Minibinder against the Brevibacillus ORF6C domain-containing protein: what each edit does

The target is an ORF6C domain-containing protein from Brevibacillus, and the sequence used may be only one domain of it.

Target sequence: MQPSVRTQVAISYVTPEAMKMTIRFLEQFKQMREKLNQNKVVPLNDRQTIIQSLKLTAEMAEEMEEVKSLTETHGQKLTELEYKVERQITLDSGQQRNLQKAIARKVYELEIDQERRSELFRQLHREIKDRWGVSSYKDVRRKELEQVLRYVDAWMPRKVS

Starting binder, a 66-residue minibinder: SKKALKKANKKVKKEFKKFMKAIKKAIKALKNGDDSAEIMAAIRKVPRALEDWLAARPVSFLVSLQ

This is the structural model for those sequences.
Amino acid sequence: MQPSVRTQVAISYVTPEAMKMTIRFLEQFKQMREKLNQNKVVPLNDRQTIIQSLKLTAEMAEEMEEVKSLTETHGQKLTELEYKVERQITLDSGQQRNLQKAIARKVYELEIDQERRSELFRQLHREIKDRWGVSSYKDVRRKELEQVLRYVDAWMPRKVS
Amino acid sequence: SKKALKKANKKVKKEFKKFMKAIKKAIKALKNGDDSAEIMAAIRKVPRALEDWLAARPVSFLVSLQ
Repeated sequence: MQPSVRTQVAISYVTPEAMKMTIRFLEQFKQMREKLNQNKVVPLNDRQTIIQSLKLTAEMAEEMEEVKSLTETHGQKLTELEYKVERQITLDSGQQRNLQKAIARKVYELEIDQERRSELFRQLHREIKDRWGVSSYKDVRRKELEQVLRYVDAWMPRKVS
Repeated sequence: SKKALKKANKKVKKEFKKFMKAIKKAIKALKNGDDSAEIMAAIRKVPRALEDWLAARPVSFLVSLQ
């Protein structure tokens, strides 16, 4: 009797040796069923053979579950490390200056009055920090600088009545 | 999807425990059983539990083992 298609697919993703042993176990199992259907008692040697096959199957199953658990743990760790790396790669001094100059150019373009410019600076800095989830414009990530510069170039302040 | 993955992993763990229990019962029946009907009843549960456990495992996890 053939194993089910799902059983064969799952076994093929372990080692070839583990797959062969599992197939042999299922064949012995089928033969054991046939003997039990014909006889009331199974010889001791046949019982010991099936017991050994069951123990090996249990060991293989435990190994498969351990590999799955380790794969999930490693995936979680990689995601955590990626997040930490992305947070640590921020603007260098030249990039910080570039962004500040872009902000200043935009604010001076929009407003000639010094008092009103102070409000625009506060508003734009706040929007940058909120939009990119940072405590300071200096904490903007290097890969995001072009996006921030485009936002600044297109920025329009909110009207106050 | 993260909630669905957590639920699927919980199901896999449940089916794994059932499979291991079925193996233990089959070994006990082979050692101590007096007739073929009793032994057969315990042994029949093992391939069923194997299929249930393997069916509960996510397909993407199985592919990643290649």

The structures here are computed models, and changes in binding are judged by how a structure prediction model rates the interface; nothing has been measured in the lab.

Step 1 is L50→E. If the binder is given this edit, it will likely bind the target no differently. Residue 50 is in the binder's helix 2. The leucine only grazes the target's L26, and the glutamate sits just as loosely near the target's M21, T22 and F25. An acid has little to gain beside such greasy side chains, but the leucine was contributing little here either, which may be why the swap costs nothing. Elsewhere, the binder's P58 loses its contact with the target's K68. The template stays as it was.

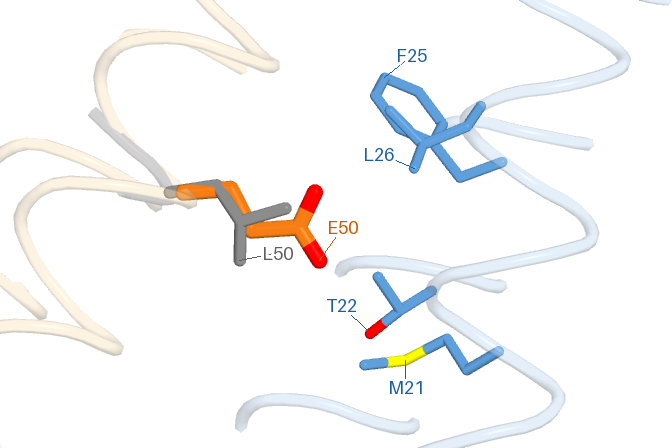
L50→E, with the old side chain in gray, the new one in orange and the target's M21, T22, F25 and L26 in blue. Each close-up shows one of several predicted models, with close polar atoms joined by dashes; a bond that most other predictions lack is treated as absent in the text.

Step 2 is P47→A, also in helix 2. The binder with this edit is predicted to be a stronger hit than the template. The contacts don't explain it: the proline packs against the target's F29, while the smaller alanine only brushes it. The binder also shifts on the target, losing a hydrogen bond from the G33 backbone to the target's R47 and the packing of F61 on the target's K68. One possible reason is that proline fits poorly inside a helix, so alanine may let helix 2 settle better. A47 is carried forward.

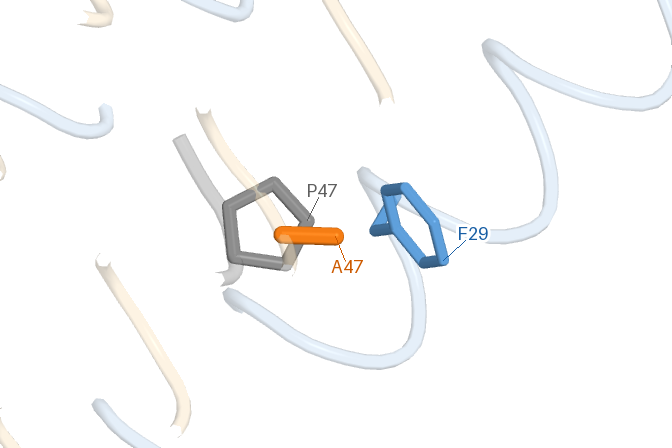
P47→A beside the target's F29.

Step 3 is F16→V, in helix 1. Against the target, this variant is predicted to perform worse than the template. The phenylalanine lies across the target's A61, E62 and E65, whereas the valine reaches only E65. Valine is smaller and has no ring, so the likely cause is lost contact area. The template keeps F16.

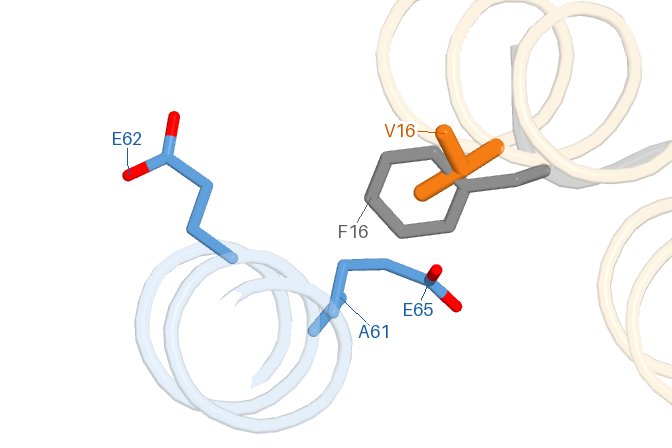
F16→V with the target's A61, E62 and E65.

Step 4 is K31→M, near the end of helix 1. If the binder is given this edit, it will likely bind the target about as well as before. The lysine sits close to the target's K55, two positive charges near each other. The methionine removes that clash of charge but only skims the target's R47 and I51. The relief is probably small because neither side chain is held firmly. The template still has K31.

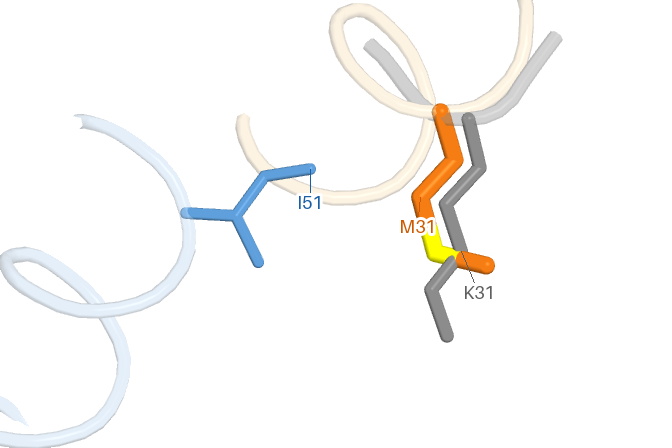
K31→M with the target's I51.

Step 5 is S60→N, towards the end of helix 2. The binder with this edit is predicted to be a comparable hit to the template. The serine rests against the target's V14, and the asparagine makes no lasting contact with the target. Meanwhile the binder's R44 comes to pack on the target's F29, which may offset the loss. S60 stays in the template.

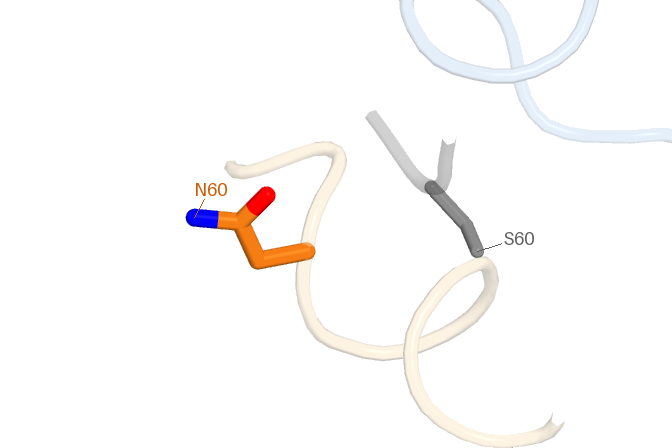
S60→N, with the old binder laid onto the new pose; no target residue is close enough to be drawn.

Step 6 is F19→T + I27→V, both in helix 1. Against the target, this variant is predicted to perform worse than the template. F19 packs on the target's T57 and A61, and the threonine that replaces it has no steady contact at all. I27 packs on the target's I51 and L54, and the shorter valine keeps only L54. The binder's V46 picks up a contact with L54 as well, evidently not enough to compensate. Both edits remove greasy surface, which likely explains the drop, but this step can't say how much each one contributes. Neither is kept.

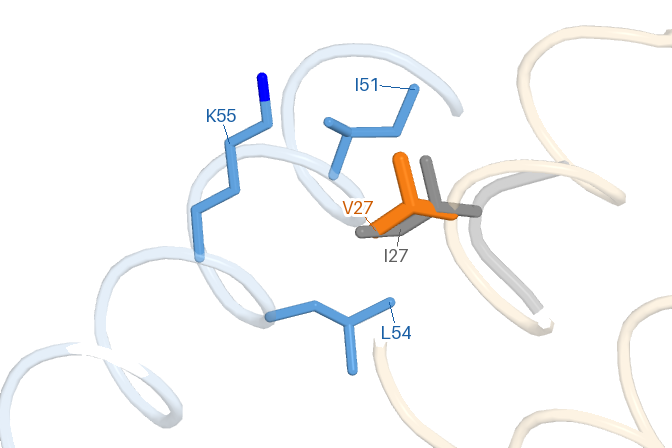
I27→V, one of the two edits, with the target's I51, L54 and K55.

Step 7 is L50→F + L54→M, both in helix 2. If the binder is given these edits, it will likely bind the target better. In the current template, L50 packs on the target's F25 and L54 on the target's T22. The phenylalanine at 50 spreads over M21, T22 and F25, while the methionine at 54 loosens its hold, lightly touching A18, T22 and M64. The wider aromatic contact at 50 is the more visible gain, but the edits came together, so the credit can't be assigned to either. Both F50 and M54 enter the template.

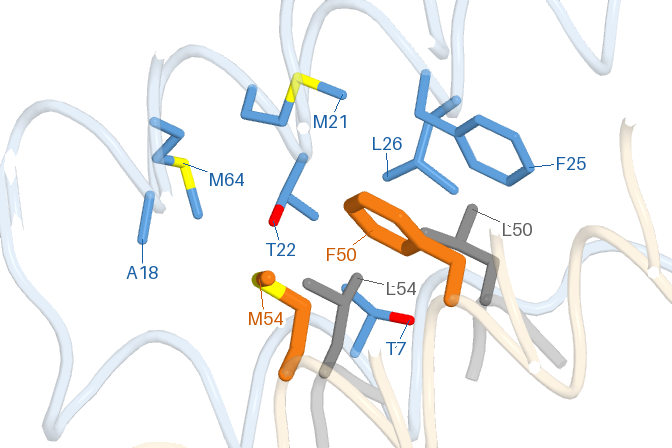
L50→F + L54→M with the target's T7, A18, M21, T22, F25, L26 and M64.

Step 8 is P58→Q, in helix 2. The binder with this edit is predicted to be a stronger hit than the template. The proline has only light contact with the target's Y13 and K68. The glutamine packs on A10 and Y13, and its side chain also hydrogen-bonds to the backbone of Y13. A polar side chain can make such a bond where proline's cannot, which is a plausible source of the gain. Other contacts appear too: the binder's N9 hydrogen-bonds to the target's E72, V12 packs on K68, and I43 packs on L54. Q58 is carried forward.

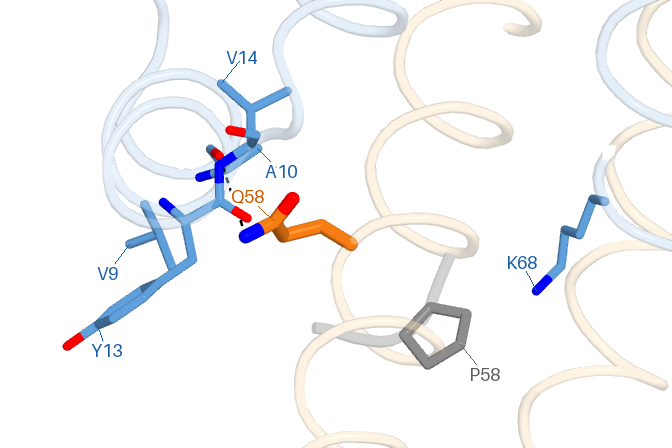
P58→Q with the target's V9, A10, Y13, V14 and K68.

Step 9 is W53→F + R57→N, in helix 2. Against the target, this variant is predicted to perform worse than the template. W53 packs on the target's A61, M64 and E65 and hydrogen-bonds to E65; the phenylalanine keeps M64 and E65 but loses A61 and the hydrogen bond. R57 packs on M64 and forms a salt bridge with E65; the asparagine, which has no charge, keeps only the packing. Two polar links to the same acid vanish at once, a likely reason for the drop, though the share of each edit is unknown. The binder's I43 also loses L54, and Q58 loses its hydrogen bond to Y13. The template keeps W53 and R57.

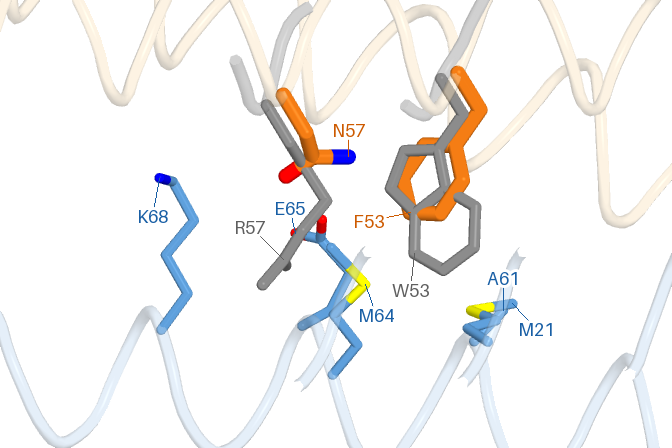
W53→F + R57→N with the target's M21, A61, M64, E65 and K68.

Step 10 is R48→H, in helix 2. If the binder is given this edit, it will likely bind the target no differently. Neither the arginine nor the histidine has a steady contact with the target, so a flat result is no surprise. The hydrogen bond from Q58 to the backbone of the target's Y13 disappears in this model, yet the prediction holds level, a hint that this bond alone doesn't decide the outcome. R48 remains.

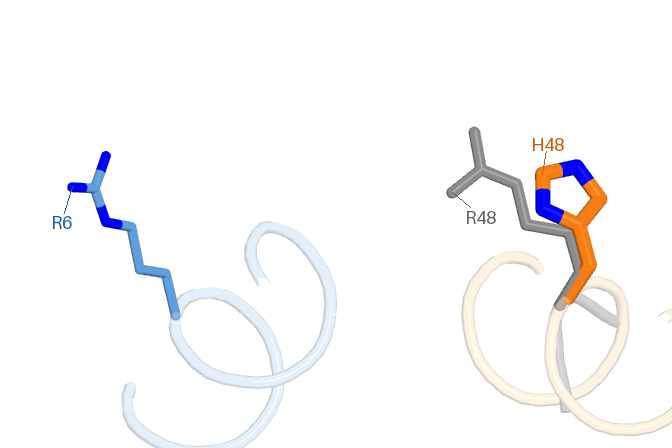
R48→H with the target's R6.

Step 11 is I39→A, early in helix 2. The binder with this edit is predicted to be a comparable hit to the template. Both side chains pack on the target's L36, so the smaller alanine still keeps the one contact that matters here. Around it, the binder's D34 gains packing on the target's V41 and R47 and a backbone-to-backbone hydrogen bond with V42, while I43 loses L54. These changes may roughly cancel. I39 stays.

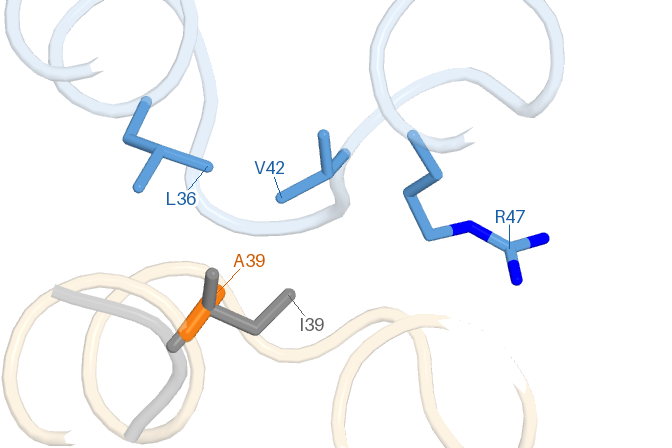
I39→A with the target's L36, V42 and R47.

Step 12 is I43→L, in helix 2. Against the target, this variant is predicted to perform on par with the template. The isoleucine packs on the target's F29, M32 and L54, and the leucine keeps M32 and L54. The two side chains are equally greasy and the same size, which probably accounts for the small effect. The binder's R44 gains packing on the target's M1 and E51 a hydrogen bond to S4, while Q58 again loses its bond to Y13. I43 stays.

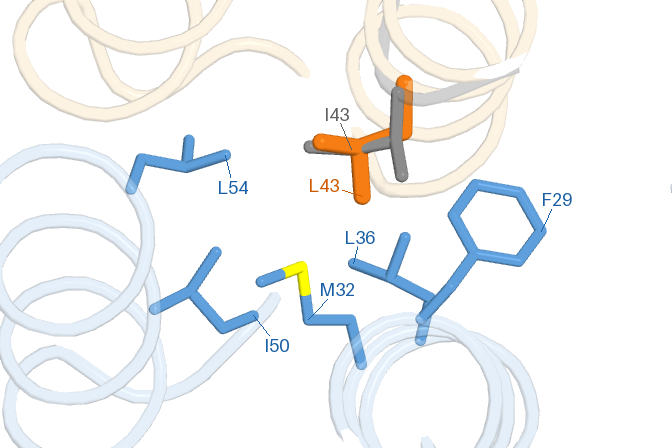
I43→L with the target's F29, M32, L36, I50 and L54.

Step 13 is D35→R, in the loop between the helices. If the binder is given this edit, it will likely bind the target about equally well. The aspartate lies loosely by the target's K40; the arginine lies just as loosely by K40, V41 and V42. Putting a positive charge near a lysine isn't attractive on paper, but with contact this slight it seems to matter little. D34, next door, gains the same contacts with V41, V42 and R47 as in step 11, again without a predicted benefit. D35 stays.

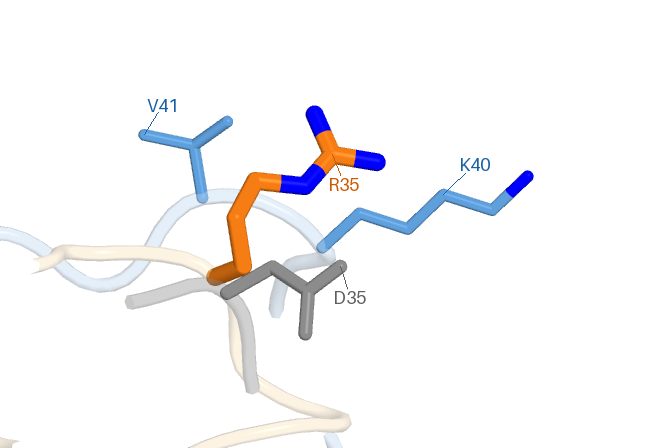
D35→R with the target's K40 and V41.

Step 14 is M20→K + I27→V, in helix 1. The binder with these edits is predicted to be a comparable hit to the template. M20 packs on the target's A58 and E62; the lysine gives up that packing for a salt bridge with E62, a trade that may come out even. V27 keeps both I51 and L54 this time. Since I27→V is tolerated here, the loss of F19 looks the likelier cause of the drop in step 6, though the template has changed since then. The binder's S36 loses a hydrogen bond to the backbone of the target's K40, I43 loses L54, and Q58 loses its bond to Y13. The template is unchanged.

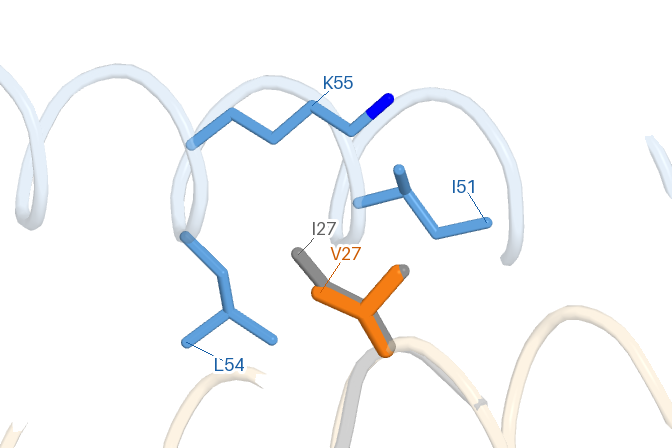
I27→V, one of the two edits, with the target's I51, L54 and K55.

Step 15 is A55→V, in helix 2. Against the target, this variant is predicted to perform on par with the template. The alanine has no steady contact, and the valine just grazes the target's R6. A slightly larger greasy side chain finds little to bury against here, which fits the flat result. A55 stays.

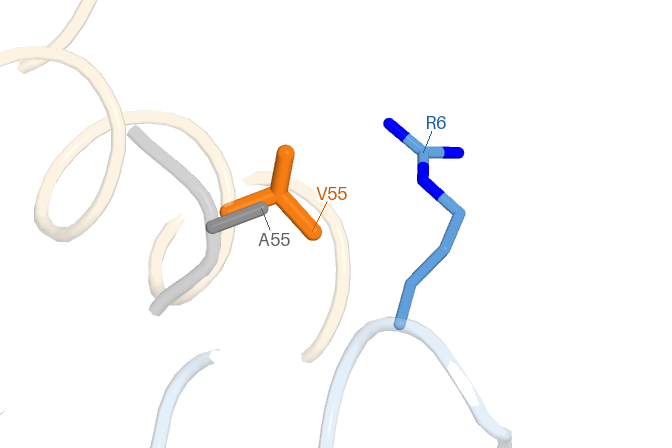
A55→V with the target's R6.

Step 16 is R44→M + S60→D, in helix 2. If the binder is given these edits, it will likely bind the target no differently. R44 only skims the target's F29, while the methionine packs on it. S60 hydrogen-bonds to the target's K68; the aspartate makes a salt bridge with K68 but also sits near E72, another negative charge. Attraction and repulsion may offset each other at 60. V12 loses its packing on K68. Neither edit is kept.

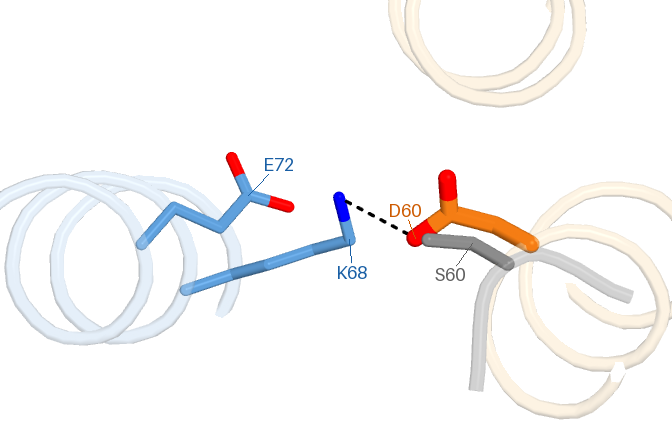
S60→D, one of the two edits, with the target's K68 and E72.

Step 17 is E51→R, in helix 2. The binder with this edit is predicted to be a comparable hit to the template. The glutamate barely reaches the target's T7, and the arginine has no steady contact, so reversing the charge has little to act on. D34 gains its contacts with V41, V42 and R47 once more, and Q58 loses its bond to Y13. E51 stays.

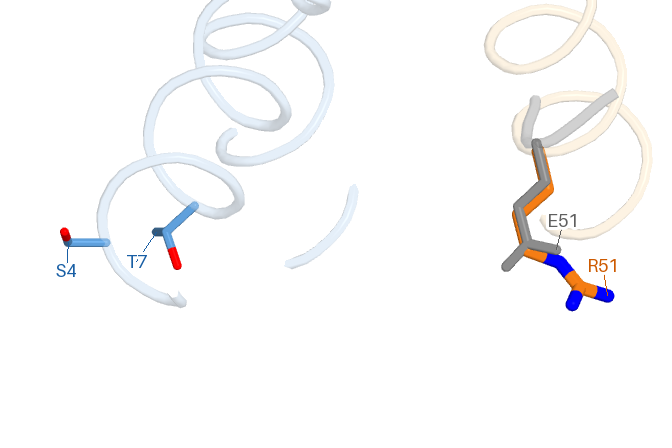
E51→R with the target's S4 and T7.

Step 18 is A55→F, back at the position of step 15. Against the target, this variant is predicted to perform on par with the template. Even a large aromatic ring finds no steady contact here, so this position probably faces away from anything useful on the target. A55 stays.

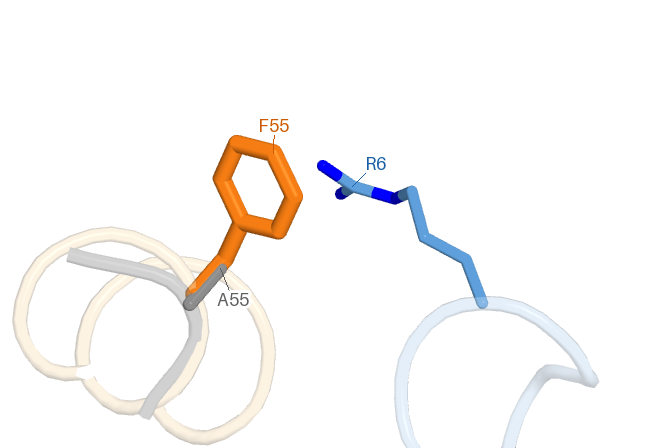
A55→F with the target's R6.

Step 19 is V12→E, in helix 1. If the binder is given this edit, it will likely bind the target about as well as before. The valine packs on the target's K68. The glutamate does too and adds a salt bridge with it, but it also lies near E65, which is negative as well. That mixed setting may explain the lack of a gain. S60 loses its hydrogen bond to K68, and Q58 its bond to Y13. V12 stays.

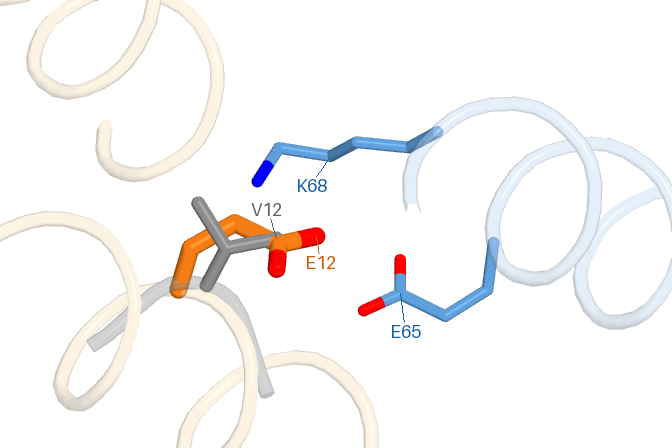
V12→E with the target's E65 and K68.

The overall best is therefore the template from step 8, which carries P47→A, L50→F, L54→M and P58→Q. It is predicted to bind far better than the starting binder, and its modelled interface is a confident one.

Best binder: SKKALKKANKKVKKEFKKFMKAIKKAIKALKNGDDSAEIMAAIRKVARAFEDWMAARQVSFLVSLQ

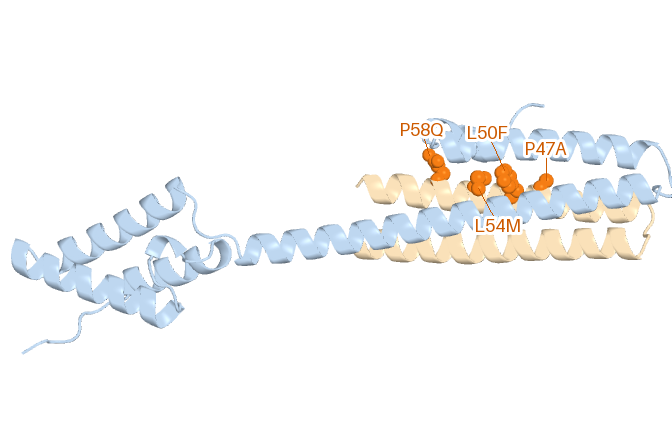
The whole final complex, with the target in pale blue, the binder in pale orange and the side chains that differ from the start as orange spheres.

What the predictions favor on this target is a two-helix binder that covers a greasy surface and meets the charges along its edge. In helix 1, position 16 wants a large aromatic side chain over the target's A61, E62 and E65; valine is too small. Position 19 probably wants one too, over T57 and A61, though its only test came paired with I27→V. Position 27 needs a greasy side chain for I51 and L54, and valine seems acceptable. I23 and L30 also sit on the greasy stretch but are untested.

In helix 2, position 47 favors alanine over proline, and position 58 favors glutamine, which can pack on A10 and Y13 and reach the Y13 backbone. Phenylalanine at 50 suits M21, T22 and F25, with the caution that it arrived together with M54. W53 and R57 are best kept as a pair, since both engage E65 and they were only weakened together. Positions 39 and 43 accept another greasy side chain.

The things to avoid are shrinking the aromatic residues of helix 1, giving up the polar links to E65, and placing proline at 47 or 58. New charges deserve a look at their neighbors: K68 sits close to E65 and E72, so an acid aimed at it also meets repulsion. Positions 48, 51 and 55 have little hold on the target, and the edits tried there change little in the predictions, so effort is better spent elsewhere.